# Side-chain replacements in a minibinder against an Enterococcus PemK/MazF toxin

The target was a PemK/MazF family toxin from a type II toxin-antitoxin system of Enterococcus.

Target sequence: MPNRSLIGTIRNTRMPYYDIQTDKVAFKARPVLIIGVENDRGMTDLTVVPVSKISDSRRIIENSDIKLDKSIYPLCNLKEPVSYIRASKLSTVSSKDTSKNEICNLKECYSDFYEEILSAVKFYINGL

The starting design was a 90-residue minibinder: MSEKIKNILEQVKEVVEEELGMDATALVEEFARQIERFADDDSDAYYVEVPHGGKTYLVWLELKKGENPTANLTIQDLGEVVHSVKLKPQ

The two are predicted to dock like this:
């Protein structure tokens, strides 16, 4: 199956974080939306944006943090009832660190919503 | 940890032992530790790197908690699926 089929899907991936308890960088699973792939076949780098809860509303970035409410998008098998797709927080992860279990295919199931997210990403990039 | 989740972990042990031909006691103990350690995290997804037979597998356990929990167990070798199964309590 070609890597381009990953585009528009939400999946868990291994992400680095600083673990205060151990005073070290560690890795843990985070949901991400895949918006790009480098290579169509084999191991590849993926361009992603995080899908996360934002517990402090002061941290929500207007026009960049796109609300994902499971009551509106019930095919998204996410833990939290409300998450945010953080369109300005682009990063690169490896397909080898990314789960092959699909949480949701926004591009296929909720295409208008996916295009809204892509527009937010493009808007952010255009303002750099 | 609920009896239903413990049952799922016993199934994980059986699946990994069958698929990789190894004792999966340590793997299941590590999953149990992660489930407790990261109970408040954004996701109920856990993974363990499993060195075996000259390879290092990435084993994913992705839980849907609740009254009727399920799990997706995925065994990956450098991003390729070796085995994938959905589990529910028996």
């Amino acid at each position: 199956m070609p890597n381009r089929s990953l585009i528009g899907t939400i999946r868990n991936t291994r992400m680095p974080y600083y673990d205060i308890q151990t005073d070290k960088v560690a890795f843990k699973a985070r949901p991400v939306l895949i918006i790009g792939v480098e290579n169509d076949r084999g191991m590849t780098d993926l361009t992603v944006v995080p899908v996360s809860k934002i517990s402090d509303s002061r941290r929500i970035i207007e026009n960049s943090d796109i609300k994902l409410d499971k009551s509106i998008y019930p095919l998204c098998n996410l833990k939290e009832p409300v998450s945010y797709i953080r369109a300005s927080k682009l990063s690169t992860v490896s397909s080898k660190d990314t789960s092959k279990n699909e949480i949701c295919n926004l591009k296929e199931c909720y295409s208008d919503f996916y295009e809204e997210i892509l527009s937010a990403v493009k808007f952010y990039i255009n303002g750099l | 940890m609920s009896e239903k989740i413990k049952n799922i972990l016993e199934q994980v042990k059986e699946v990994v032992e069958e698929e990789l031909g190894m004792d999966a006691t340590a793997l299941v103990e590590e999953f149990a530790r992660q489930i407790e350690r990261f109970a408040d995290d954004d996701s109920d997804a856990y993974y363990v790197e499993v060195p075996h037979g000259g390879k290092t597998y990435l084993v994913w356990l992705e839980l849907k908690k609740g009254e009727n929990p399920t799990a997706n167990l995925t065994i990956q070798d450098l991003g390729e699926v070796v085995h994938s199964v959905k589990l529910k309590p028996q």

The site combined strand residues of the target, including N12, R14, D19, F27, K28 and P31, with loops bearing K53, K79 and the stretch from S95 to N101. All structures and binding changes described here were predicted by computer, and none was measured. Each candidate was made from, and compared with, the best design so far, termed the baseline.

## S43V

Binder S43, in an acidic loop, only grazed target N12, A29, P31 and K79. The calculation favored its replacement with valine, which entered the baseline. V43 rested against target P31, suggesting that a small nonpolar side chain suited the proline ring.

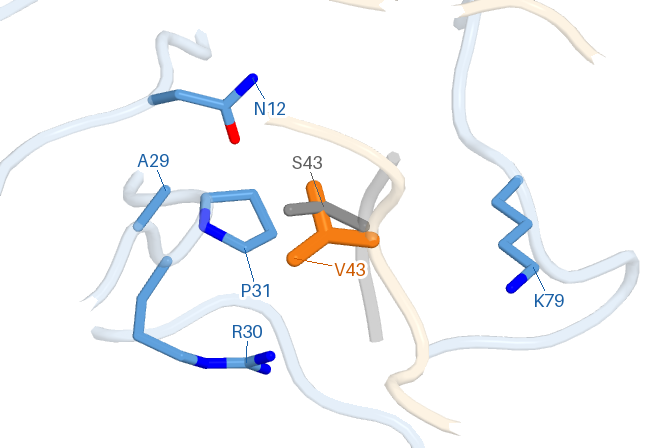
S43V near target N12, A29, P31 and K79, with the old side chain gray, the new one orange and target residues blue. Here and below, any dashes link polar atoms that lie close in one sampled model; the discussion ignores those that don't recur across predictions.

## D42S, W60L and Q76N

Binder D42 formed a salt bridge with target R30 and a hydrogen bond to the K53 backbone. On the binder's strands, W60 covered target N12, T13, R14, A29 and S99, while Q76 bonded to the T98 and K100 backbone. With all three replaced, the candidate was expected to be a far weaker binder. It could not be placed reliably on the target, so the lost charge, lost ring and shortened reach could not be judged separately.

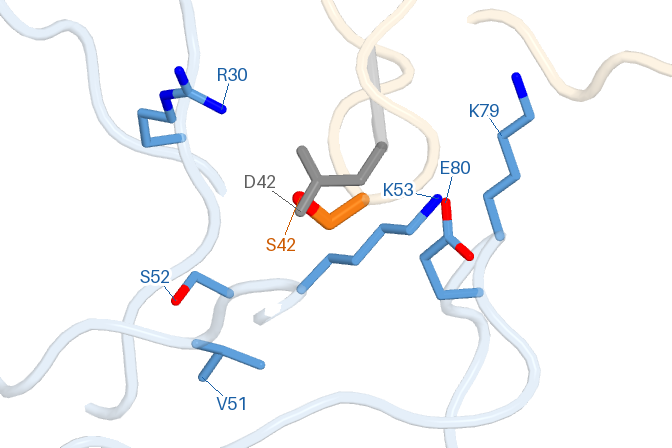
D42S with target R30, S52, K53 and E80.

## R37I, E49Q and L78V

Binder R37, on the second helix, engaged target Y17 and D19. Strand residue E49 paired with target R14, and loop residue L78 lay against target M43. The combined replacements were strongly disfavored by the calculation. V78 still reached M43, but I37 had no stable partner and Q49 scarcely met R14. The lost charge pairs were a plausible cause, though neither was isolated here.

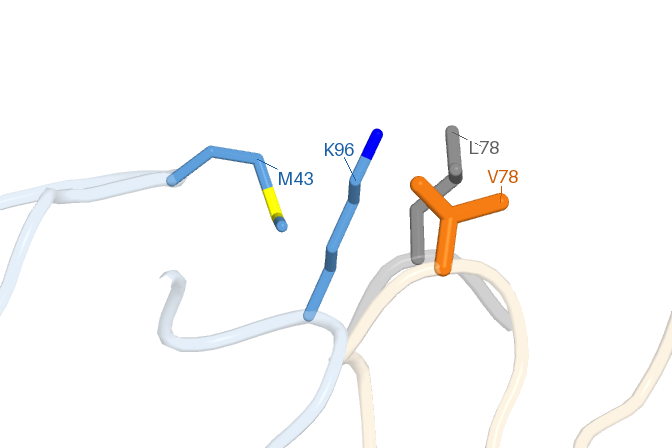
L78V with target M43 and K96.

## E62Y

On the binder's second strand, E62 hydrogen-bonded to target N12 and S99 and touched N101. Tyrosine here was expected to make a much weaker binder. It contacted the same residues but lost the bond to N12, and binder N72 parted from N101. The ring may have been too bulky for this polar patch.

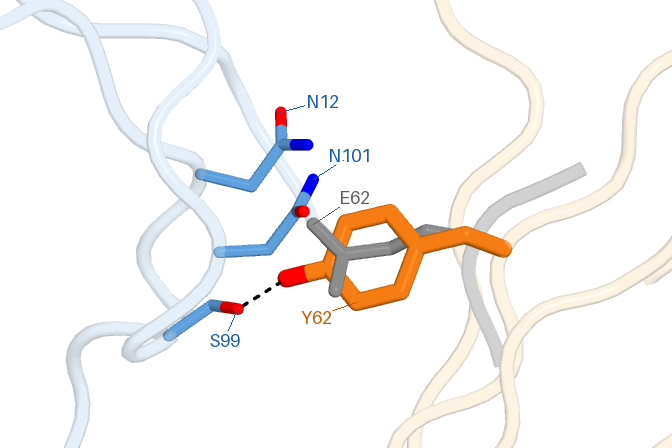
E62Y with target N12, S99 and N101.

## F38L, E49R and G79N

Binder F38, on the second helix, brushed target Y17, E49 paired with target R14, and loop residue G79 lay loosely by target S95, K96 and K100. The calculation disfavored this set of replacements. N79 gained hydrogen bonds to target S95, K100 and the G42 backbone, but L38 had no lasting contact and R49 put a positive charge beside R14. Repulsion may have contributed to offsetting the new bonds.

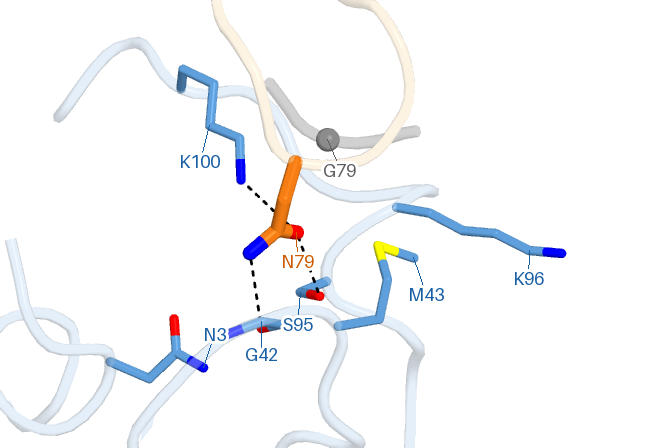
G79N with target G42, M43, S95 and K100.

## D44N

Binder D44, in the acidic loop, formed a salt bridge with target K79. The asparagine candidate was expected to be a far weaker binder. N44 stayed against the lysine without the salt bridge. Since the two side chains are nearly identical in shape, the charge was probably what mattered.

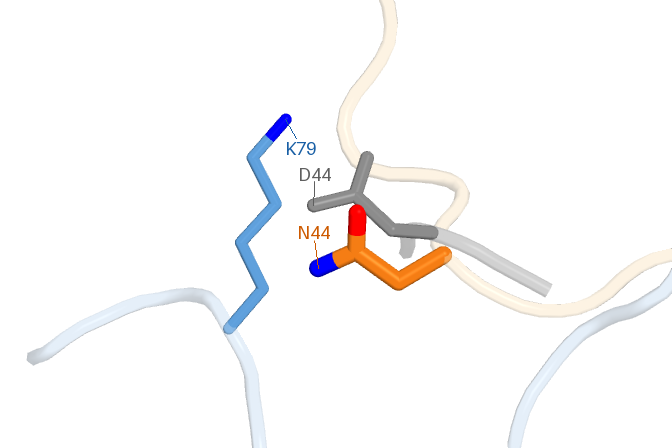
D44N with target K79.

## R33K, R37K and V43D

Binder R33, on the second helix, had no consistent target contact, whereas R37 engaged target Y17 and D19, and V43 leaned on target P31. This candidate was expected to be a stronger binder, and all three replacements were carried forward. K33 remained unengaged, and K37 kept the D19 salt bridge without the Y17 bond. D43 retained P31 and added a hydrogen bond to target N12, while binder D40 regained a backbone bond to target K53. Better loop anchoring was a possible explanation, but no single replacement could be credited.

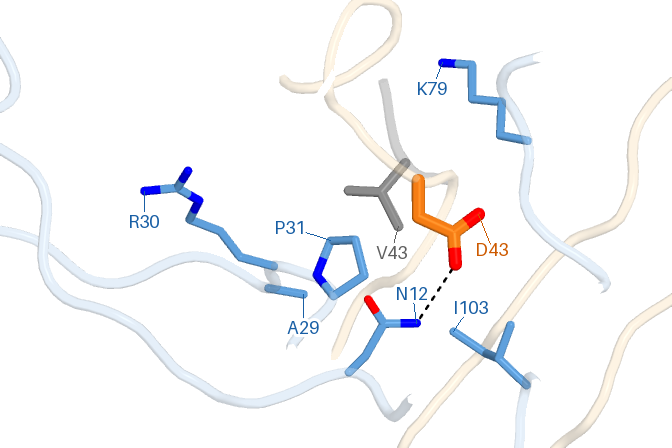
V43D with target N12, R30, P31 and K79.

## Y47W

Y47, on the binder's first strand, lay across target R14, F27, K28 and A29, hydrogen-bonding to R14 and the backbone of F27 and K28. The calculation heavily disfavored tryptophan. W47 touched only R14 and F27, and the bridge from binder K37 to target D19 disappeared. The larger ring may have unsettled neighboring parts of the interface.

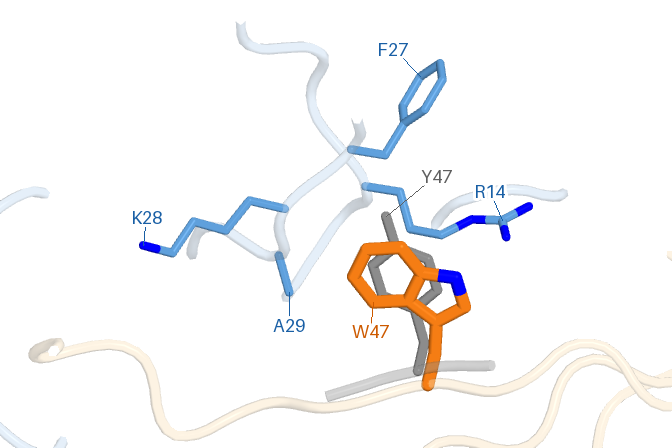
Y47W with target R14, F27, K28 and A29.

## D42H

Binder D42 paired with target R30, touched P31 and S52, and bonded to the K53 backbone. A much weaker binder was expected with histidine in its place. H42 contacted target P31 and K53 and hydrogen-bonded to E80, while binder D40 lost its backbone bond to K53. A compact acid probably fitted this largely basic region better than a ring.

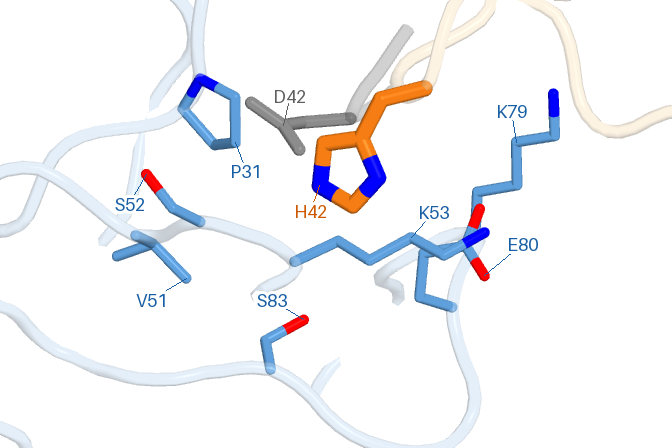
D42H with target P31, S52, K53 and E80.

## Y47R

Arginine next replaced binder Y47, which spanned target R14 and F27 to A29. The candidate was strongly disfavored by the calculation. R47 reached target D97 and the K96 backbone but sat close to the like-charged R14, and binder residues 39 to 41 lost their backbone bonds to target K53 and K79. Repulsion and a shifted loop likely outweighed the new contacts.

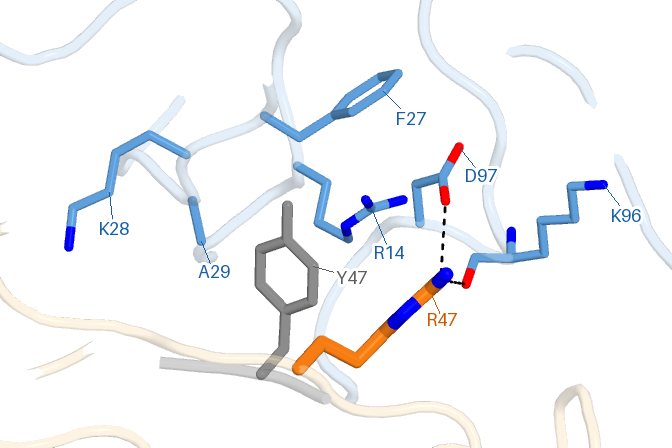
Y47R with target R14, F27, K96 and D97.

## L58I

Binder L58, on the second strand, sat against target R14 and D97. Its isomer isoleucine was expected to give a far weaker binder. I58 made only glancing contact with these residues, and binder D42 lost target R30 and P31. Branching nearer the backbone may have cost the reach that leucine provided.

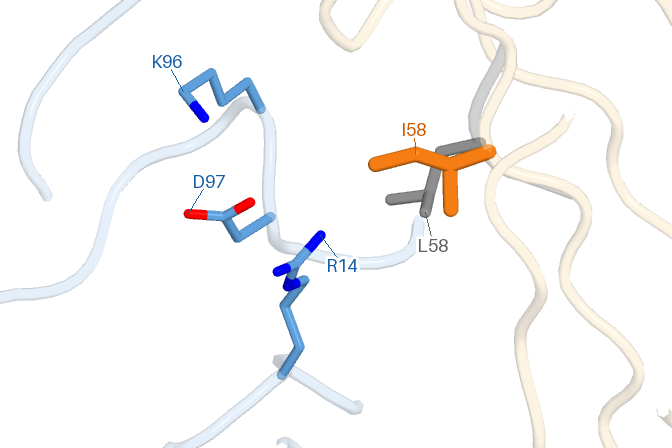
L58I with target R14, K96 and D97.

## N72F

On the binder's third strand, N72 touched target N101. The calculation disfavored phenylalanine by a wide margin. F72 still met N101, so its own contacts did not explain the outcome. More distant contacts lapsed, including that of binder D43 with target P31, perhaps because the binder shifted.

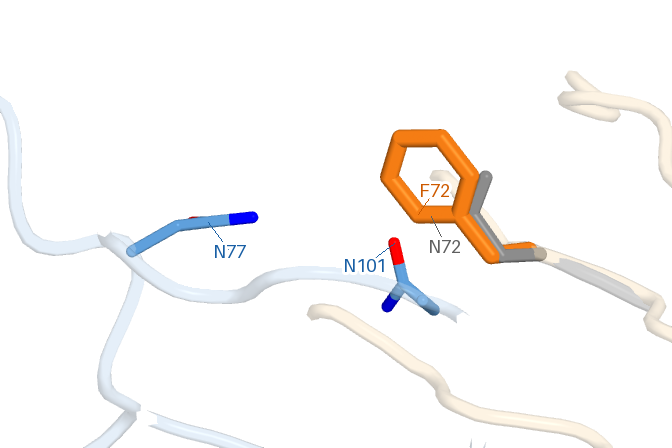
N72F with target N77 and N101.

## D43G

Binder D43 hydrogen-bonded to target N12 and rested on P31. With glycine, the design was expected to be a much weaker binder. G43 merely skimmed target K79, and binder A39 and D40 lost their backbone bonds to the target. Removing the side chain probably both emptied the space by P31 and loosened the loop.

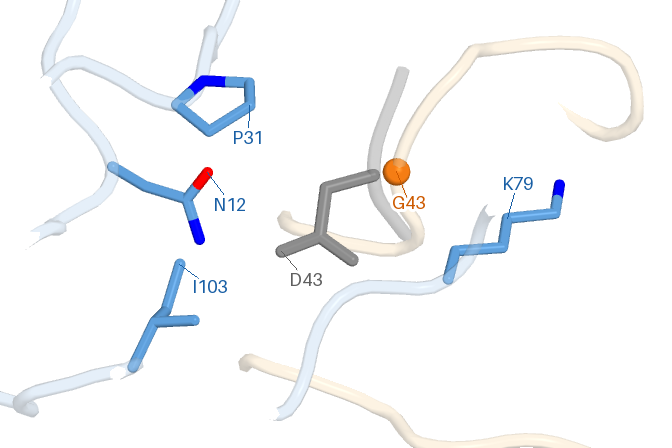
D43G with target N12, P31 and K79.

## K37A

Binder K37 formed a salt bridge with target D19. The alanine replacement was sharply disfavored by the calculation. A37 held no target contact, and the adjoining acidic loop exchanged several partners. Together with the isoleucine candidate, this suggested a need for a long, positive side chain here.

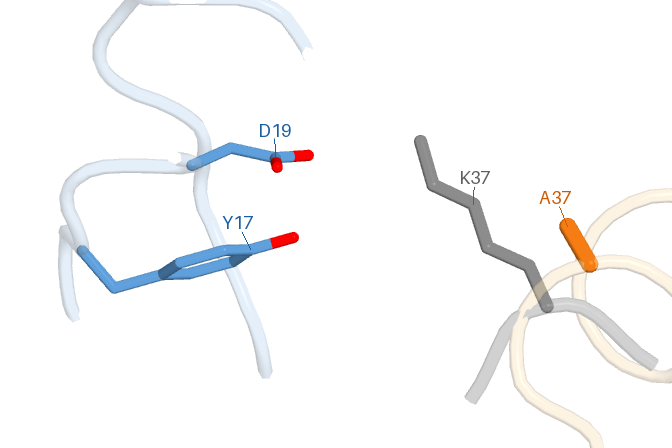
K37A with target Y17 and D19.

## Y47V

Valine replaced binder Y47, with its contacts to target R14, F27, K28 and A29. The result was expected to be a stronger binder and became the baseline. V47 touched only R14, while binder K37 gained a hydrogen bond to target Y17. The contacts did not readily explain the gain, but tyrosine's bonds were evidently dispensable. A compact residue suited to a strand may have seated more easily than tyrosine, tryptophan or arginine.

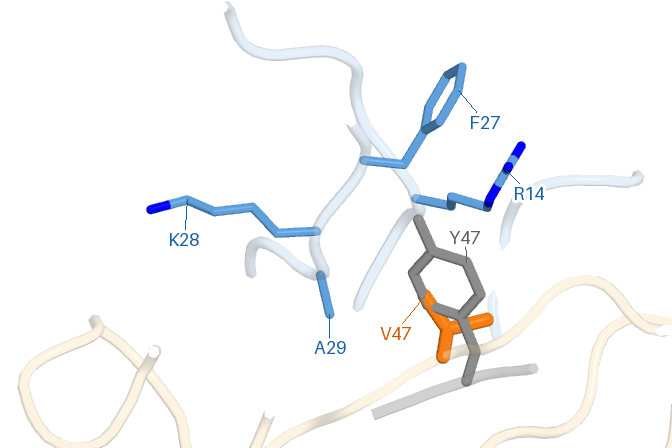
Y47V with target R14, F27, K28 and A29.

## E49D

In this baseline, binder E49 made only marginal contact with target R14. Shortening it to aspartate was disfavored by the calculation. D49 formed a salt bridge with R14, so the contacts did not account for the decline. Aspartate's poorer fit to strands was one possibility.

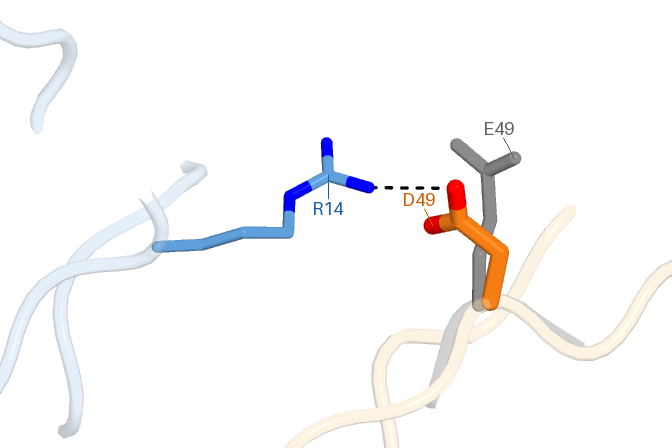
E49D with target R14.

## The resulting design and what the target wanted

The best design was the Y47V candidate, which differed from the start by R33K, R37K, S43D and Y47V. It was expected to be a far stronger binder than the starting design, and its interface was predicted with confidence.

Final sequence: MSEKIKNILEQVKEVVEEELGMDATALVEEFAKQIEKFADDDDDAYVVEVPHGGKTYLVWLELKKGENPTANLTIQDLGEVVHSVKLKPQ

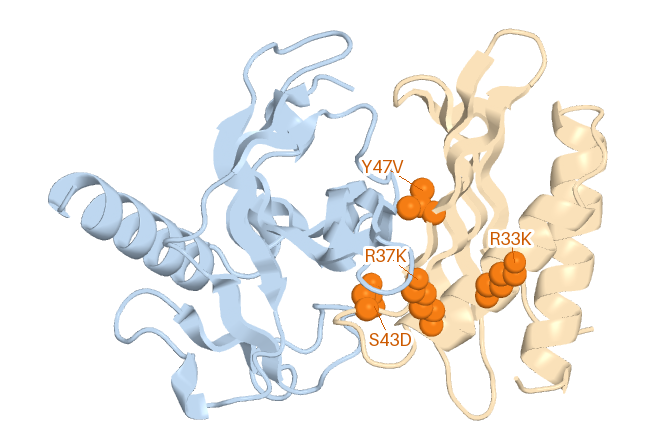
The final complex, with the target pale blue, the binder pale orange and side chains that differ from the start as orange spheres.

The predictions favored an acidic binder loop at positions 40 to 44, facing target K28, K53 and K79, with the clearest support for aspartate at 42 and 44. Binder position 43 did best with a small side chain against target P31, and position 37 with a positive one reaching target D19.

On the binder's strands, the predictions favored compact V47 and L58 against target R14, glutamate at 49, and polar E62 and N72 by target N101. W60 covered the center of the site and Q76 bonded to the target backbone, although neither was tested alone. The changes to avoid were large rings at 42, 62 or 72, tryptophan at 47, isoleucine at 58, glycine at 43, loss of charge at 37 or 44, and positive charge beside target R14. Added hydrogen bonds or salt bridges did not by themselves ensure stronger predicted binding.